# Editing a nanobody against a phage tail assembly protein

The target is a phage tail assembly protein from Paracoccaceae: MAQVLLSRPILRGKTEIAALTLREPGAGEMRGLKLFDILQMDVSALIRLIPRISDPGLSEAEVAGLGPADIAKLGVAVVGFFDGAALTGPDTPTT

The starting nanobody, numbered sequentially along its chain: EVQLVESGGGVVQPGGSLRLSCVASRIDFRLNKVAWYRQTPGNQRDWLATIILSIRRTYADSVKGRFTVSRDNAKNTVYLQMNSLRPEDTALYYCRDELTDYWGQGTLVTVSS

Nothing here is measured in the lab; structures and outcomes alike are computed predictions.

1. The CDR1 edits F29L and R30P give a variant predicted to bind far worse than the start. F29 originally lies against the target's Q3, while R30 reaches the target's G80, F81 and D83 through a backbone hydrogen bond, packing and a salt bridge, respectively. Proline cannot supply those polar contacts, a plausible cost, but the variant has no reliable pose and neither edit is tested alone.

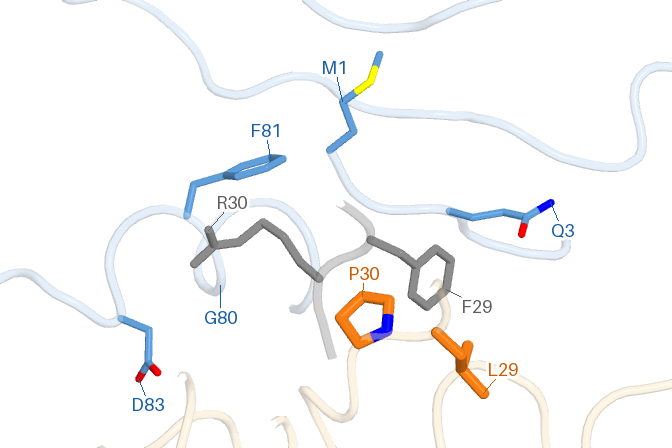
R30P and F29L near the target's M1, Q3, G80, F81 and D83, with old side chains gray, new ones orange and target residues blue. Dashes in these pictures mark polar contacts in a single prediction; the text goes by what most predictions agree on, which may be fewer bonds.

2. Pairing F29I with I52F is also expected to make a much weaker binder, so the start remains the best design so far. I52, in CDR2, rests against V76 on a target helix. A phenyl ring may crowd that spot, though the uncertain pose leaves the loss at position 29 equally suspect.

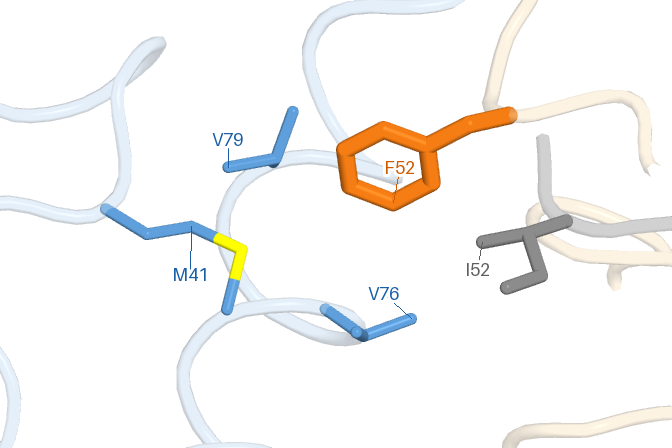
I52F beside the target's M41, V76 and V79.

3. With F29G and the CDR3 edit T100S, the nanobody is predicted to bind better, and both are kept. G29 gives up the target's Q3 and only brushes its M1, while S100 touches Q3 as threonine did. The binder's R26 gains contact with M1, and its Y102 loses a hydrogen bond to Q3. These trades do not clearly explain the gain.

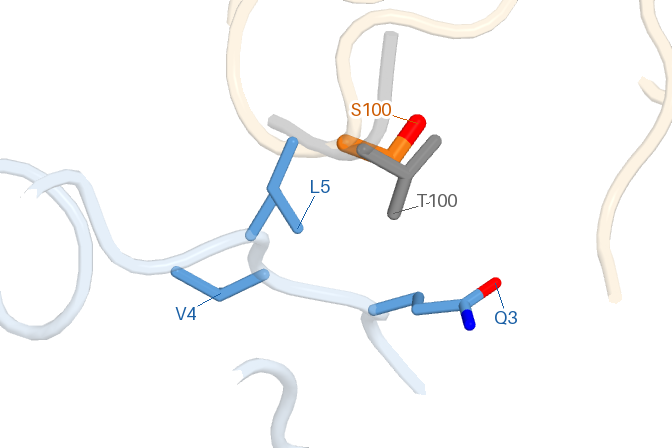
T100S beside the target's Q3, V4 and L5.

4. I51A, in CDR2, leaves predicted binding about the same and is not adopted. Isoleucine only grazes the target's D91, and alanine makes no consistent contact, although the binder's L99 picks up the target's V76. Position 51 appears to contribute little to the interface.

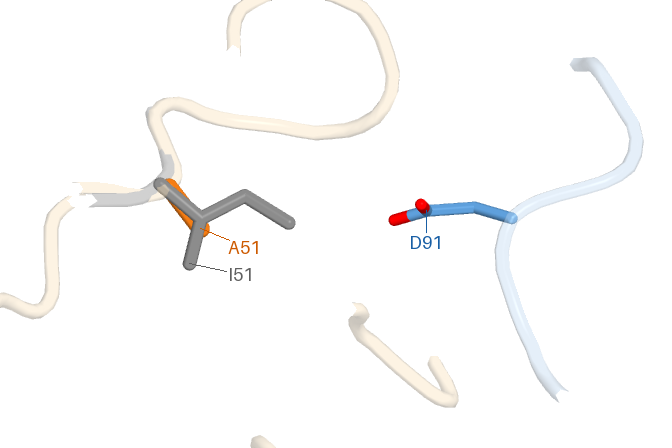
I51A and the target's D91.

5. Combining N32Y in CDR1 with the reversion S100T yields a variant expected to be a far weaker binder than the best design so far. N32 sits at the edge of contact with the target's A2, V76, A77 and G80, where tyrosine may not fit. No dependable pose emerges, but threonine at 100 was compatible with the starting pose, which casts more suspicion on N32Y.

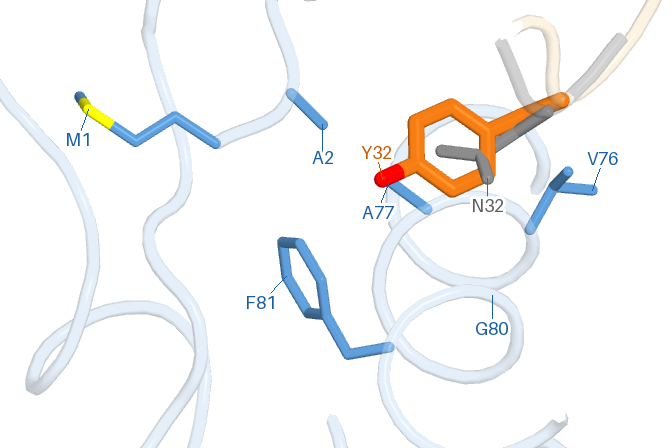
N32Y among the target's M1, A2, V76, A77, G80 and F81.

6. G29Y alone is predicted to bind better and is carried forward. Where glycine hardly reaches the target's M1, tyrosine lies against both M1 and Q3. The binder's Y102 also regains its hydrogen bond to Q3 and leans against it. The broad ring probably helps by covering the target's N-terminal segment.

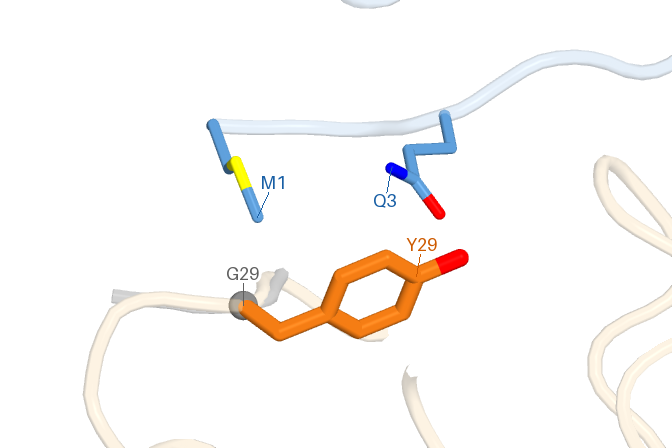
G29Y with the target's M1 and Q3.

7. The CDR2 edit L53F is predicted to bind much worse and is dropped. Phenylalanine keeps leucine's contacts with the target's V76 and V79 and adds G80 and L87, but the neighbouring binder residue I52 loses V76. The larger ring may displace a loop that already fits; touching more residues need not mean packing better.

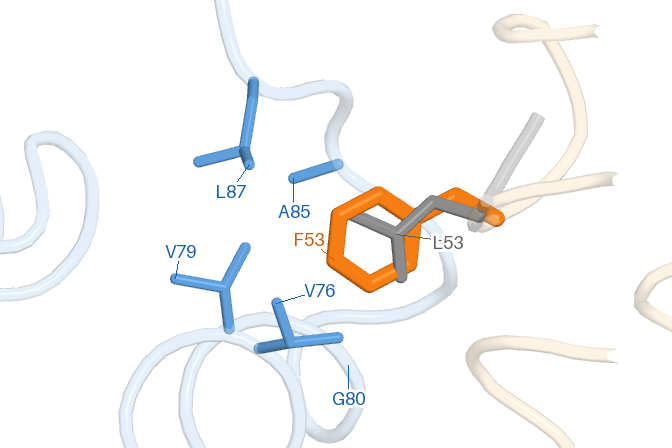
L53F with the target's V76, V79, G80, A85 and L87, the old binder laid onto the new pose.

8. N32S together with Y102P, in CDR3, is expected to give a far weaker binder than the best design so far. The complex cannot be modelled with confidence. N32 has only slight contacts to lose, whereas proline removes the Y102 side chain that covers and hydrogen-bonds to the target's Q3, making it the likelier cause.

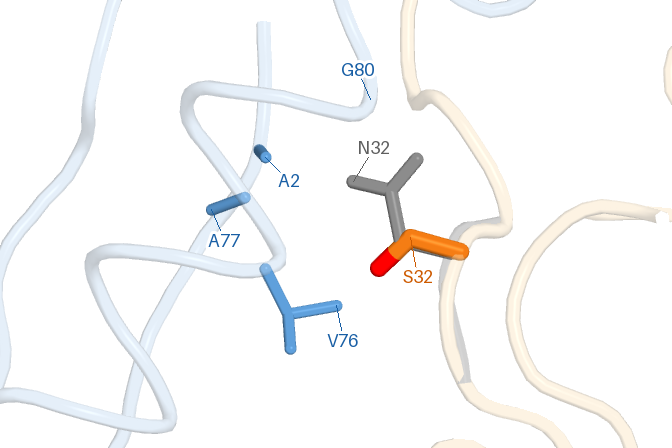
N32S near the target's A2, V76, A77 and G80, the variant laid onto the earlier design's pose.

9. On its own, N32V is predicted to bind far worse, and it too is discarded. Asparagine only skims the target's A2, V76, A77 and G80, yet valine leaves no credible pose. Light contact evidently does not make a position permissive: a branched, nonpolar side chain may fit poorly here or disturb CDR1.

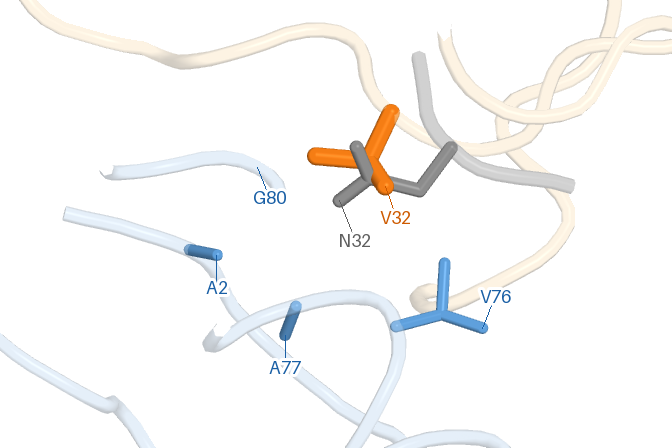
N32V facing the target's A2, V76, A77 and G80.

10. R30K with N32S is expected to make a stronger binder, and the pair joins the best design so far. K30 keeps the backbone hydrogen bond to the target's M1 and the contact with F81, packs against G80 instead of hydrogen-bonding to it, and forms a salt bridge with D83. S32 settles against the target's V76, and the binder's Y29 gains a hydrogen bond to the Q3 backbone. Credit cannot be divided, but serine is evidently tolerable, which further implicates Y102P in variant 8.

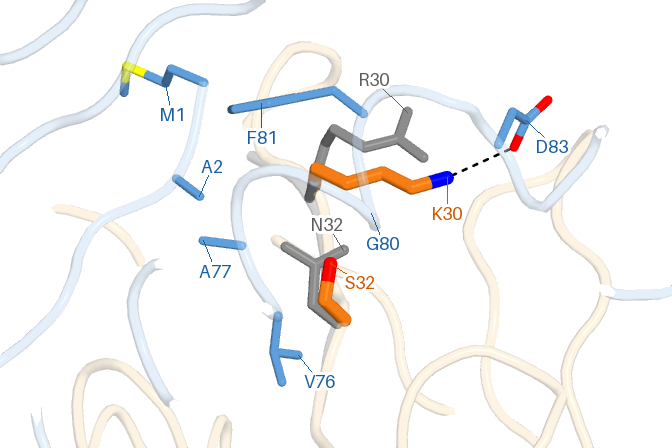
R30K and N32S with the target's M1, A2, V76, A77, G80, F81 and D83.

11. The variant carrying Y29Q and Y102D is predicted to bind worse and is set aside. Q29 only grazes the target's M1, whereas tyrosine covers M1, A2 and Q3, and D102 scarcely reaches Q3. The binder's D28 gains packing with M1, while its framework residue N73 loses a hydrogen bond to the target's D83. Removing both rings and their hydrogen bonds from around Q3 probably accounts for the decline.

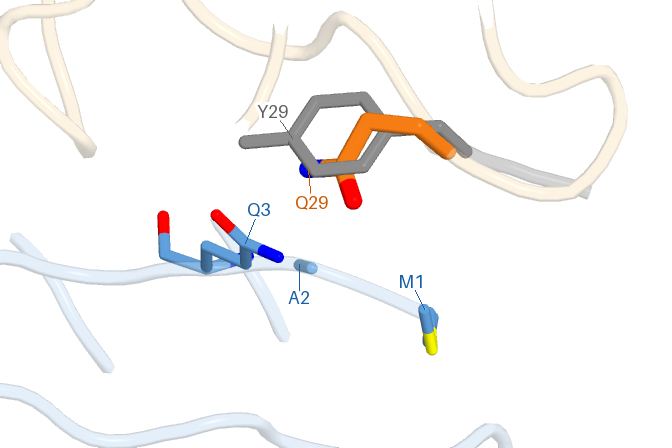
Y29Q alongside the target's M1, A2 and Q3.

12. Y29F plus the CDR2 edit R57P is expected to be a weaker binder, so neither is kept. F29 retains the target's M1 and Q3 but loses A2 and the hydrogen bond to the Q3 backbone. P57 gives up a salt bridge with the target's D91. Elsewhere, the binder's K30 gains a hydrogen bond to G80 and its L99 loses V76. Either edit could be responsible.

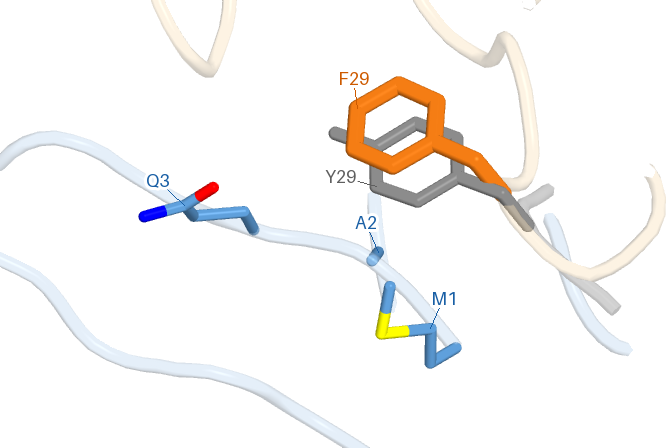
Y29F next to the target's M1, A2 and Q3.

13. With S100L and Y102H, both in CDR3, the nanobody is predicted to bind far worse than the best design so far. L100 still meets the target's Q3, but H102 no longer holds it. The binder's L99 and D101 gain polar contacts with the target's K73, and L99 reaches V4, while the binder's K30 loses F81 and its N73 loses the bond to D83. This suggests a shift that helps CDR3 at the expense of the rest.

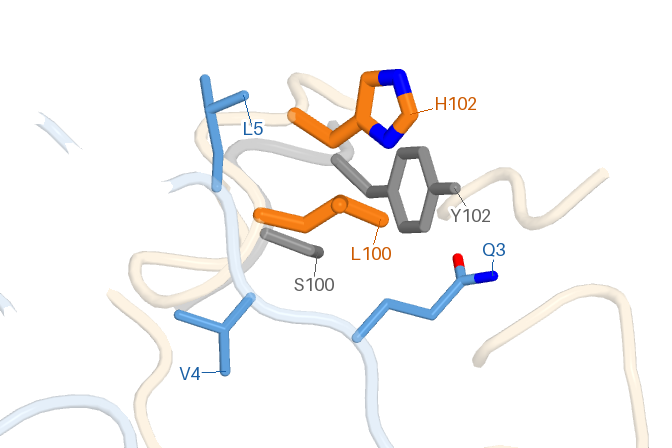
S100L against the target's Q3, V4 and L5.

14. K33R in CDR1 and S100N produce a variant expected to be a much weaker binder, and both are left behind. Beforehand, K33 just reaches the target's V76 and S100 lies against its Q3. Without a trustworthy new pose, the contacts cannot say which enlargement is costly.

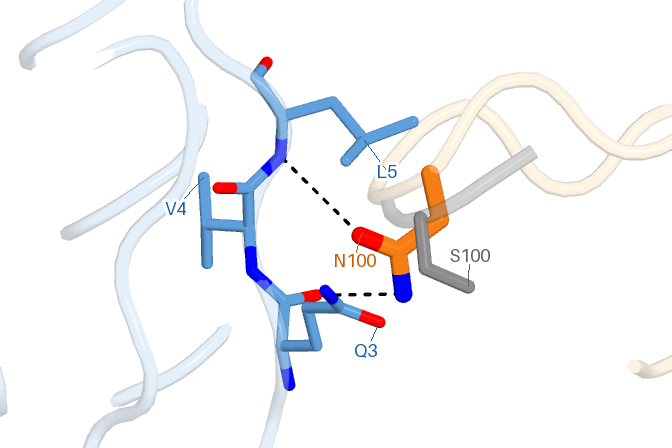
S100N near the target's Q3, V4 and L5.

15. Y29L with the CDR3 edit L99Y is predicted to bind far worse, leaving the best design so far unchanged. No convincing pose results. L99 normally hydrogen-bonds, backbone to backbone, with L5 on a target strand, while its side chain nestles against the helix residues K73, V76 and A77. Tyrosine may be too large there, but losing the Y29 ring could also contribute.

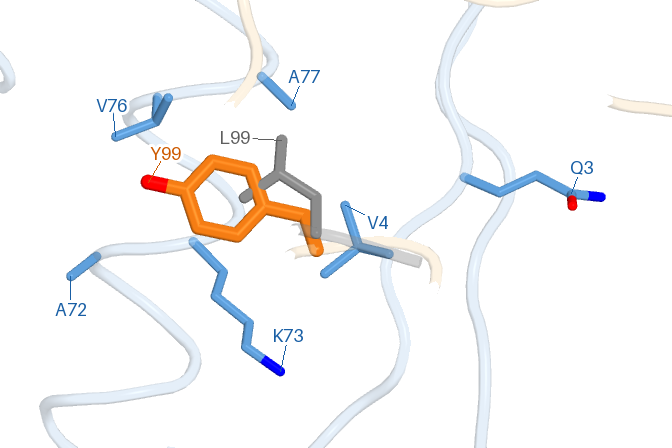
L99Y with the target's Q3, V4, A72, K73, V76 and A77, the variant laid onto the earlier design's pose.

16. K33Y with R57P is predicted to bind better, and both are adopted. Y33 lies against the target's V76, which lysine only skimmed, and a ring plausibly suits that nonpolar surface. The binder's S32 loses V76, its N73 loses the hydrogen bond to D83, and P57 again forfeits the target's D91. That salt bridge thus looks dispensable, pointing toward Y29F as the cost in variant 12, though neither edit is isolated.

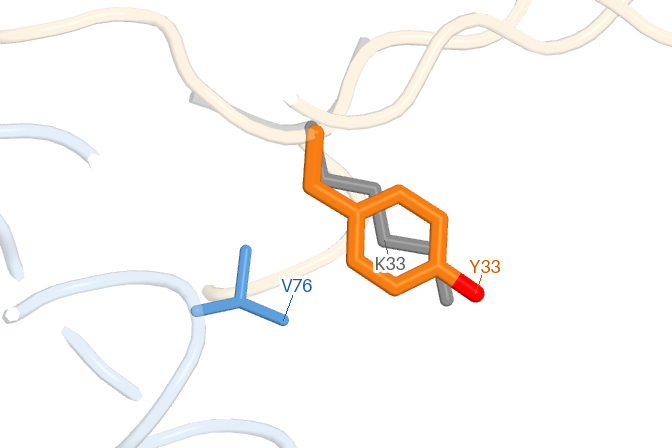
K33Y and the target's V76.

Variant 16 is the best overall, carrying F29Y, R30K, N32S, K33Y, R57P and T100S. It has a confidently modelled interface and is predicted to bind far better than the start.

Its sequence is: EVQLVESGGGVVQPGGSLRLSCVASRIDYKLSYVAWYRQTPGNQRDWLATIILSIRPTYADSVKGRFTVSRDNAKNTVYLQMNSLRPEDTALYYCRDELSDYWGQGTLVTVSS

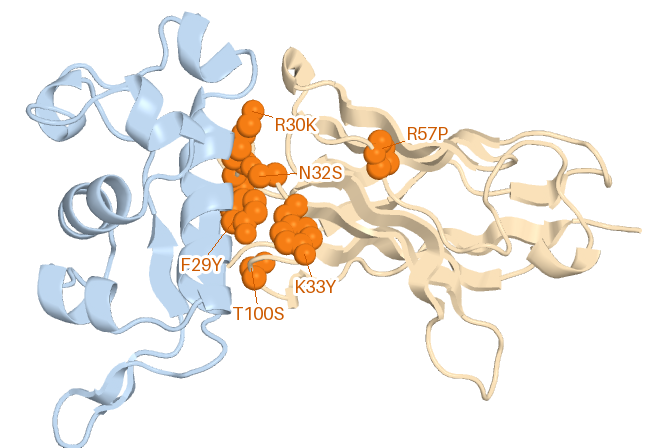
The whole final complex, with the target pale blue, the binder pale orange and side chains that differ from the start as orange spheres.

The predictions favor a binder that grips two parts of this target. At the N-terminal segment, M1 to L5, binder residues 28, 30 and 99 supply backbone hydrogen bonds, and tyrosines at 29 and 102 flank the target's Q3. Y29 has direct support from a single edit, while every variant replacing Y102 fares worse, always with a second edit present. Small serine is favored at 100.

Along the target's helix, K73 to F81, the predictions favor nonpolar packing centered on V76: aliphatic I52, L53 and L99, joined by aromatic Y33. Lysine at 30 lies across the target's G80 and F81, with small, polar serine nearby at 32. Salt bridges seem secondary, since the final model has none to the target's D83 or D91.

The clearest edits to avoid are L53F and N32V, each predicted to be very costly alone. Proline at 30 or 102, aromatic rings at 32, 52 or 99, arginine at 33 and larger residues at 100 are also disfavored, though only on the evidence of paired edits.